The target is a bacterial addiction module toxin of the HicA family: MKSISGKDLCRILEKKGWLLKKIHGSHHVYMKSGRTERISVPVHGNKDLKAGMLKAIMKIAEIEESEL

The starting binder is a nanobody, numbered sequentially along its chain: EVQLLESGGGLVQAGDSLRLSCAASGRTSIIAIMGWFRQAPGKEREFVAAISVYTGFPYYADSVKGRFTISRDNAKNTVYLQMNSLKPEDTAIYYCAAIRADEIGNLRLPSGYNYWGQGTQVTVSS

Here is the predicted structure of the unmutated complex.
């Protein structure tokens, strides 16, 4: 599985219609119209996300590996 | 305590290009979204474009998509609106605006924005 930073994941979320709702500390929180889920992405410069967190967010946001 | 200063407005001919700038100063670290609205005489202020400060992801009104480009210079806290193929209906006062990071409303609505510039006039003659 590819590894990407929190910043890169946030941009992919925005491409898929998720909207930034707040920044709390290092976490950028996203929501999407018609969905109840809240996605919280830790953003630490260009540091890559841990694989488990990336995989969990991809499942919620319906992001395929080819979109990484 | 955020100040927004627009520049680059003027009088141009239809088909011309113009670049607007918006410099943010003060406590700029609290800004998550910067954008542009415009207001023609007798009309309500309408969304033009916005950009996510952290990701650089742009948002556009349908009426300007493909003609206008929003961008940001990370080092300067400055947002640009490149306006190409200008039409007389683009004539308006253009306002820079910004949204605080702690509660982000609808970026396409004026009510979602916490800070506003004074505006810069763009006039497009036929």
């Amino acid at each position: 599985m590819k590894s990407i930073s929190g910043k890169d994941l946030c941009r992919i979320l925005e491409k898929k219609g998720w909207l930034l709702k707040k920044i709390h500390g290092s976490h950028h929180v996203y929501m999407k119209s018609g969905r109840t889920e809240r996605i919280s992405v830790p953003v630490h410069g260009n540091k890559d996300l841990k694989a488990g967190m990336l995989k969990a967010i991809m499942k919620i946001a319906e992001i395929e590996e080819s979109e990484l | 305590e955020v100040q927004l200063l627009e520049s680059g407005g003027g009088l141009v001919q239809a088909g011309d290009s113009l670049r607007l700038s918006c410099a943010a100063s003060g406590r700029t670290s609290i800004i998550a979204i910067m954008g542009w609205f415009r207001q023609a005489p007798g009309k309500e202020r309408e969304f033009v474009a916005a950009i996510s400060v952290y990701t650089g992801f742009p948002y556009y009104a349908d009426s300007v998509k493909g003609r206008f480009t929003i961008s940001r210079d990370n080092a300067k806290n400055t947002v640009y609106l490149q306006m190409n193929s200008l039409k007389p209906e683009d004539t308006a006062i253009y306002y820079c605006a910004a949204i605080r990071a702690d509660e982000i409303g609808n970026l396409r609505l004026p009510s979602g924005y916490n800070y506003w510039g004074q505006g810069t006039q763009v006039t497009v003659s036929s």

All structures and binding effects described here are predicted by computation, and none is measured.

We begin with F57→N + Y59→F, in the binder's CDR2 loop. F57 lies against the target's R11, E14 and K15, while Y59 hydrogen-bonds to target E14 and touches L19. Relative to the running best, for now the starting design, the pair makes a far poorer predicted binder. No reliable bound arrangement emerges. Asparagine gives up a broad nonpolar face and phenylalanine lacks tyrosine's hydroxyl, so either loss could be responsible.

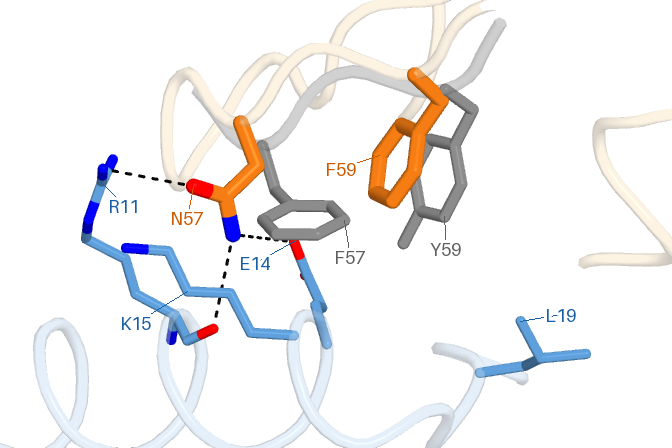
F57→N + Y59→F beside target R11, E14, K15 and L19, with old side chains in gray, new ones in orange and target residues in blue. These views use one predicted model apiece and draw its polar contacts as dashes; the text counts only contacts that most of the models share.

Next consider G56→L + F57→M. Binder G56 makes a backbone hydrogen bond to target R11, on the helix that F57 covers. As a result of these mutations, predicted affinity falls steeply. The binder's position becomes uncertain. Methionine is hydrophobic but has no flat ring, and leucine adds a greasy group near charged target residues; we cannot separate the two effects.

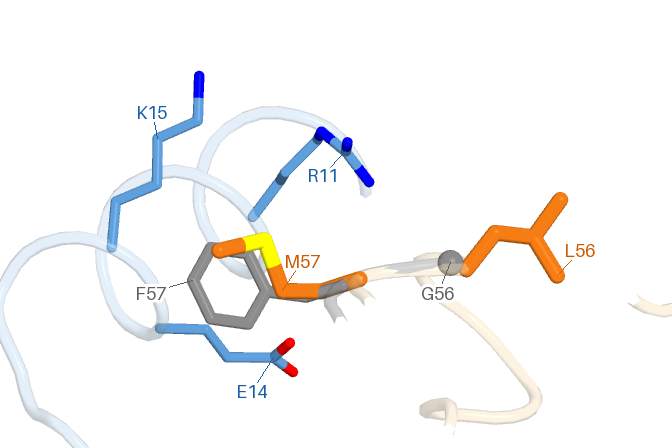
G56→L + F57→M near target R11, E14 and K15.

F57→I changes only the binder ring that rests on target R11, E14 and K15. Upon this mutation, the complex is predicted to form far less readily, and it has no dependable geometry. Arginine, glutamate and lysine carry their charges on hydrocarbon stems, across which a ring can lie. Branched isoleucine probably cannot cover them in the same way, so hydrophobicity alone seems insufficient.

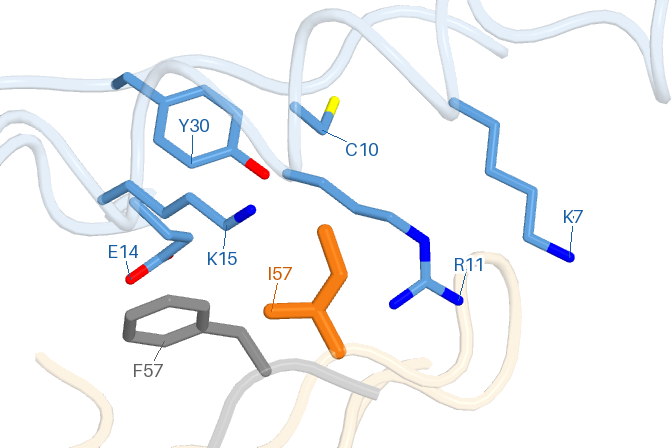
F57→I among target K7, C10, R11, E14, K15 and Y30.

I104→Y takes us to the binder's CDR3 loop. I104 sits against L20, K21 and K22 on a target strand and forms a backbone-to-backbone hydrogen bond with K21. The I104→Y form is expected to grip the target far less tightly. It cannot be placed with confidence. Backbone pairing holds the chains close together, which may leave too little room for a large ring.

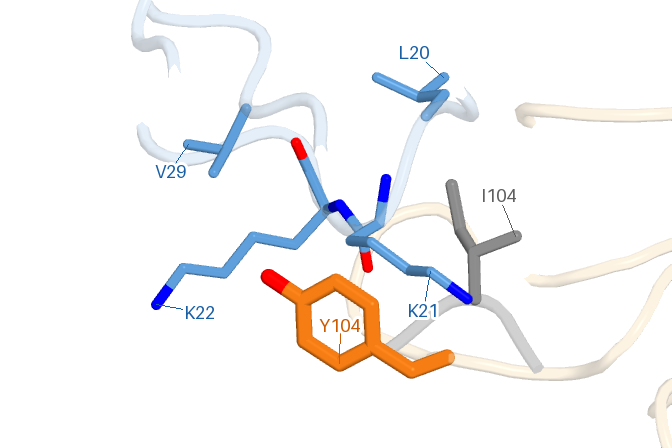
I104→Y laid onto the earlier design's pose, with target L20, K21, K22 and V29.

G56→F + F57→W alters the CDR2 glycine that bonds to target R11 and the neighboring ring on R11, E14 and K15. Assuming the binder acquires both, the modelled complex will be much less stable. Its arrangement is left unresolved. Two enlarged side chains in a row may crowd the target helix, although neither can be blamed individually.

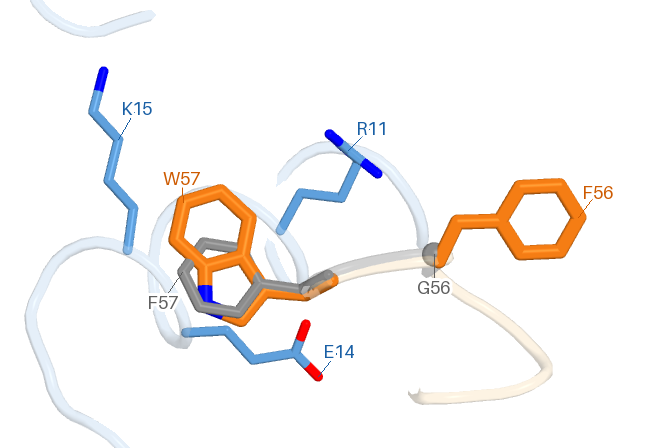
G56→F + F57→W with target R11, E14 and K15.

Now take S52→G + Y54→Q, also in CDR2. S52 hydrogen-bonds to target E14, and Y54 leans on target I23 and H28. Relative to the running best, this pair makes a poorer predicted binder. G52 has no lasting contact with the target, and Q54 keeps H28 but loses I23. Binder T55, though unchanged, loses its hydrogen bond to E14 and its packing against R11 and E14. One or both mutated residues therefore seem to support the rest of the loop.

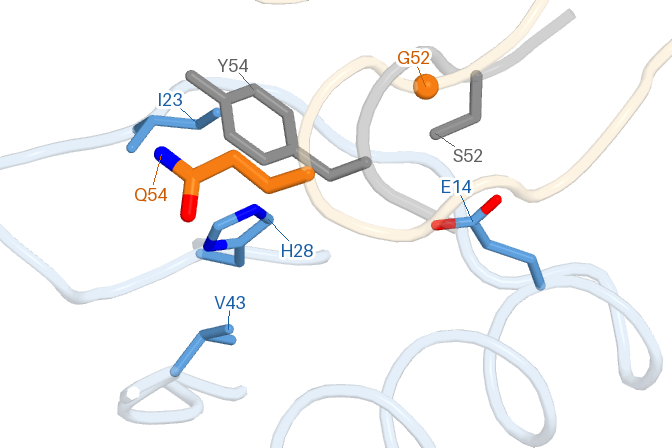
S52→G + Y54→Q with target E14, I23, H28 and V43.

I104→V removes one carbon from the binder side chain that meets target L20, K21 and K22. As a result, computed affinity increases, and this design becomes the running best. V104 keeps the packing on L20 and K21 and the backbone bond to K21, but no longer reaches K22. Why shedding a contact should help is not evident. A compact side chain may let the backbones pair more comfortably, which would also fit the tyrosine result.

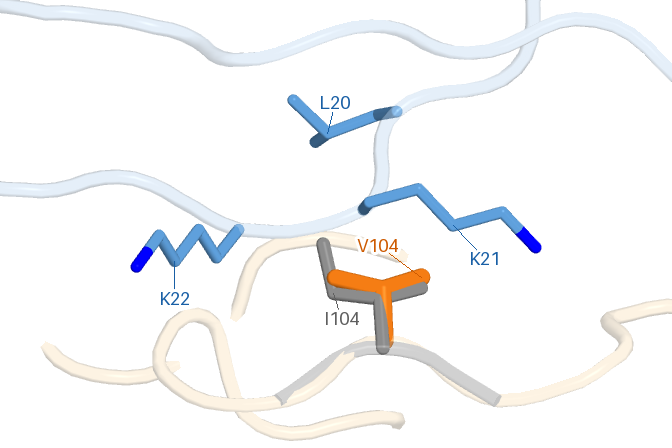
I104→V against target L20, K21 and K22.

With V104 in place, consider T55→S in CDR2. T55 nestles against target C10, R11 and E14, hydrogen-bonding to E14 and, through its backbone, to R11. Upon T55→S, the complex is predicted to form more readily, so the mutation is carried forward. Serine retains both hydrogen bonds and the contacts with C10 and R11, giving up only the packing on E14. The likely reading is a tight site where the hydroxyl is useful and threonine's methyl group is slightly in the way.

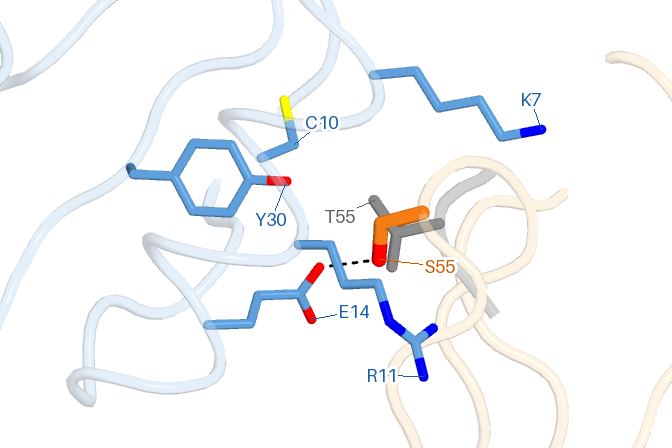
T55→S among target K7, C10, R11, E14 and Y30.

S55→P + F57→Y changes that serine, bonded to target R11 and E14, together with the binder ring on R11, E14 and K15. This form is predicted to hold the target far less tightly than the running best. No trustworthy complex is obtained. Proline has neither a hydroxyl nor a backbone NH, and it constrains the loop, whereas tyrosine merely adds a hydroxyl. Chemistry points to proline, but this design alone cannot establish that.

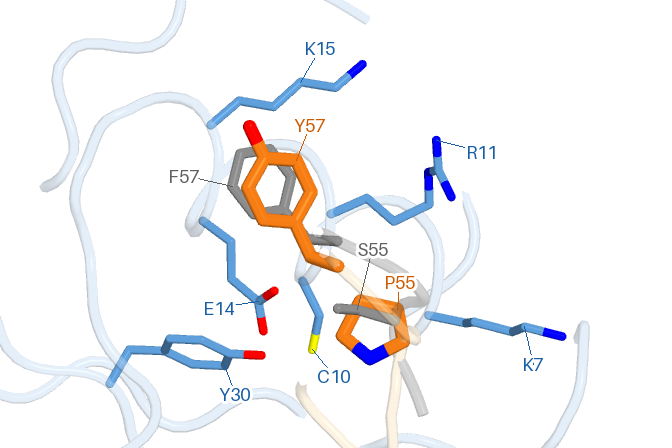
S55→P + F57→Y with target K7, C10, R11, E14, K15 and Y30.

D102→E lengthens an acidic side chain in the binder's CDR3 that only grazes target K22. Assuming the binder acquires it, the complex is expected to be less stable. E102 has the same marginal contact with K22, so the contacts do not explain the decline.

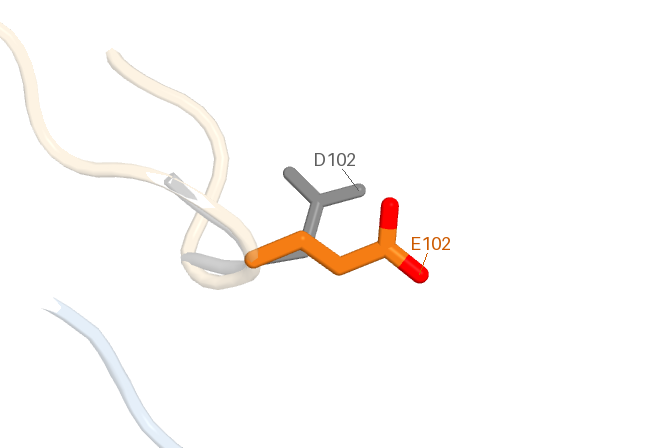
D102→E, with no target residue close enough to be drawn.

We return to CDR2 with F57→I + Y59→M. F57 covers target R11, E14 and K15; in the running best, Y59 hydrogen-bonds to E14 and lies against both E14 and L19. Relative to that design, the pair makes a much poorer predicted binder, with no well-defined placement. F57→I was already damaging by itself in the starting design and may account for the result. Methionine cannot replace the tyrosine's hydrogen bond, but its own cost remains unknown.

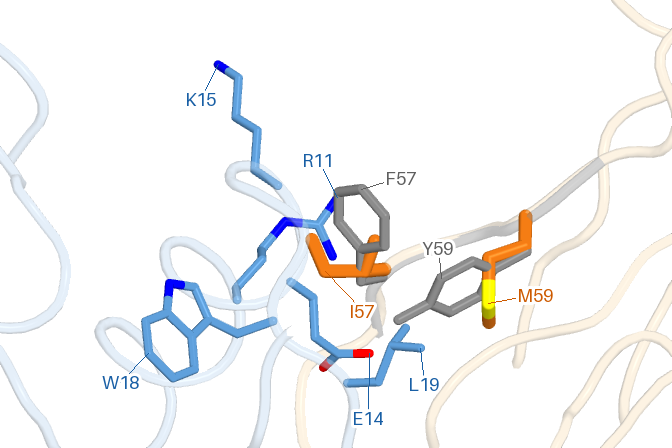
F57→I + Y59→M laid onto the earlier design's pose, with target R11, E14, K15, W18 and L19.

F57→Y, on its own, adds a hydroxyl to the binder ring lying over target R11, E14 and K15. Predicted affinity holds at about the same level, and the running best keeps F57. Y57 touches the same target residues, suggesting that the six-membered ring does the work. We can now attribute the loss with S55→P + F57→Y mainly to proline.

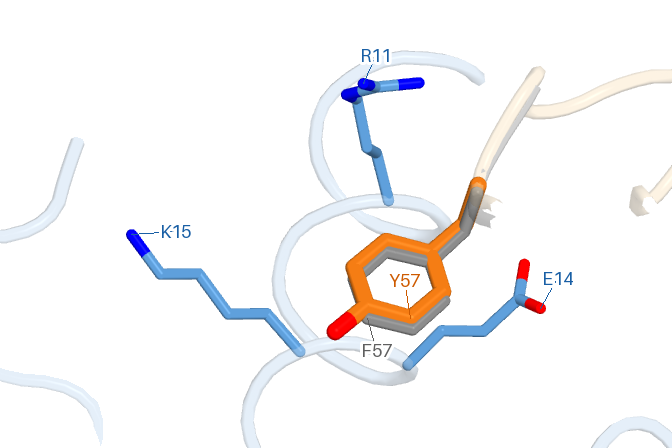
F57→Y against target R11, E14 and K15.

S55→L replaces the binder serine that sits by target C10 and bonds to R11 and E14. Upon this mutation, the modelled complex forms far less readily. The binder finds no convincing position. Leucine cannot hydrogen-bond through its side chain, and it is probably too large for a site that prefers serine even to threonine.

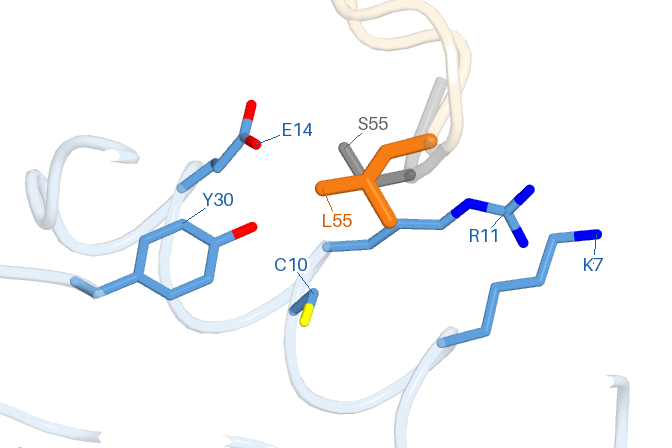
S55→L among target K7, C10, R11, E14 and Y30.

S55→Q puts a longer polar side chain in place of the same serine, again facing target C10, R11 and E14. The S55→Q form is predicted to grip the target much less tightly, and its placement is unreliable. Glutamine can donate a hydrogen bond, but its amide probably extends beyond the spot where the serine hydroxyl meets E14. Polarity apparently cannot make up for excess length.

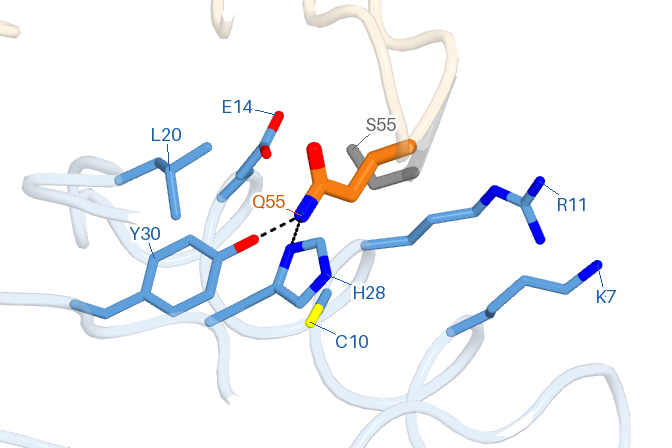
S55→Q with target K7, C10, R11, E14, L20, H28 and Y30.

F57→D + V104→W involves both binder loops. F57 rests on target R11, E14 and K15, and V104 on L20 and K21, with a backbone bond to K21. Assuming the binder acquires both, the predicted complex will be far less stable. No credible binding mode remains. Aspartate removes the ring and brings negative charge near E14, while tryptophan is even bulkier than the tyrosine tried at 104. Either could be enough.

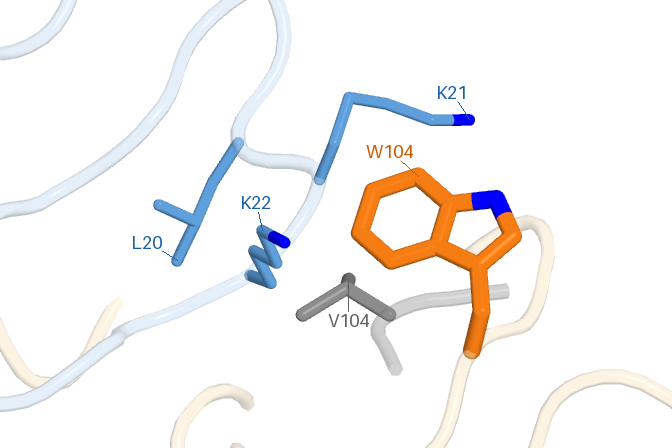
V104→W laid onto the earlier design's pose, with target L20, K21 and K22.

Now consider S52→N + G56→E in CDR2. S52 hydrogen-bonds to target E14, and G56 engages target R11 through its backbone. Relative to the running best, the pair makes a better predicted binder, and both mutations are kept. N52 still bonds to E14, now also packs against it, and gains a hydrogen bond to target Y30. E56 preserves the backbone bond to R11 and lies along target K7, forming a salt bridge with it. Both additions plausibly help, though their shares are unknown. Notice that position 56 can accept a side chain: the earlier losses with leucine and phenylalanine may reflect their nonpolar character or the accompanying mutations at 57.

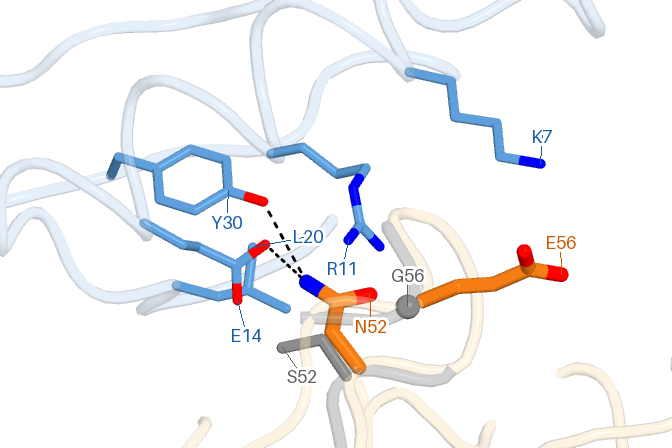
S52→N + G56→E with target K7, R11, E14, L20 and Y30.

Y54→R exchanges the binder ring on target I23 and H28 for a flexible, positively charged side chain. As a result, computed affinity drops sharply. R54 touches H28 but not I23, and binder Y59 loses its contact with target L19. Glutamine at 54 also lost I23, so the ring probably spans I23 and H28 in a way these polar chains cannot. Positive charge may be a further handicap on such a lysine-rich surface.

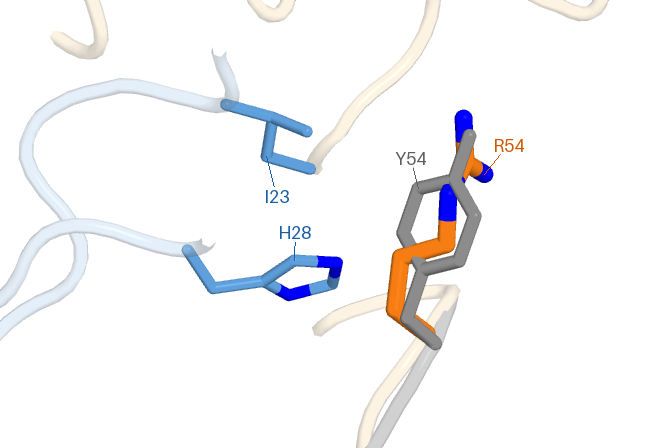
Y54→R beside target I23 and H28.

S55→D places a carboxylate where the binder's serine touches target C10 and R11 and hydrogen-bonds to E14. Upon S55→D, the complex is predicted to form much less readily, and its structure is uncertain. Although R11 offers a positive charge nearby, aspartate normally cannot donate a hydrogen bond to E14 and would be expected to repel it.

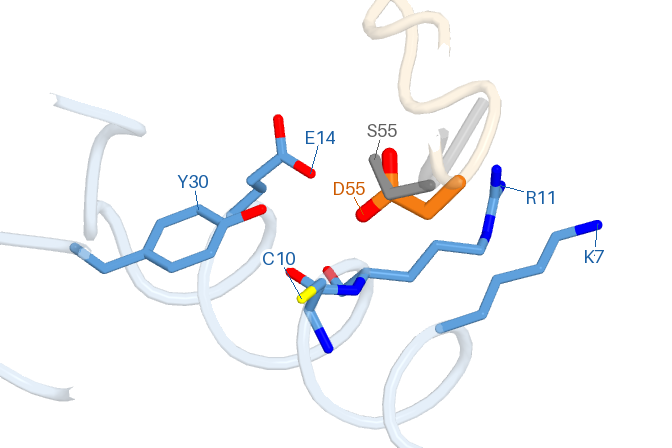
S55→D laid onto the earlier design's pose, with target K7, C10, R11, E14 and Y30.

The best design overall carries S52→N + T55→S + G56→E + I104→V. It is predicted to bind far better than the starting design, with a confidently modelled interface. Its sequence is: EVQLLESGGGLVQAGDSLRLSCAASGRTSIIAIMGWFRQAPGKEREFVAAINVYSEFPYYADSVKGRFTISRDNAKNTVYLQMNSLKPEDTAIYYCAAIRADEVGNLRLPSGYNYWGQGTQVTVSS

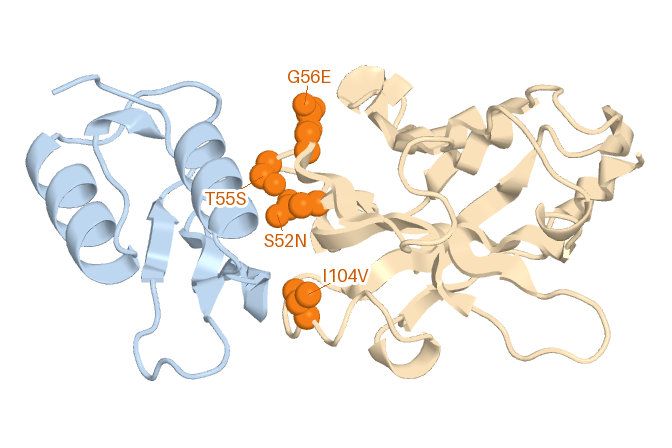
The whole final complex, with the target in pale blue, the binder in pale orange and the side chains that differ from the start as orange spheres.

What does this target want from a binder? On the target helix, the predictions favor hydrogen-bond donors gathered around E14, supplied by binder N52, S55 and Y59. Position 55 does best with a small hydroxyl side chain. N52, reaching target Y30, and acidic E56, pairing with target K7, are favored as a pair. Position 57 calls for phenylalanine or tyrosine, whose ring covers target E14 and K15 in the best design.

On the target strands, the predictions favor the ring of binder Y54 over I23 and H28, and a compact hydrophobic valine at 104 against L20 and K21. CDR3 is held by backbone bonds from A101 to target I23 and from V104 to target K21. The predictions argue against proline, bulk or negative charge at 55, large aromatics at 104, removing the ring at 54 or 57, and lengthening D102. Y59 is mutated only alongside F57, so the case for keeping it rests on its modelled contacts with target E14 and L19.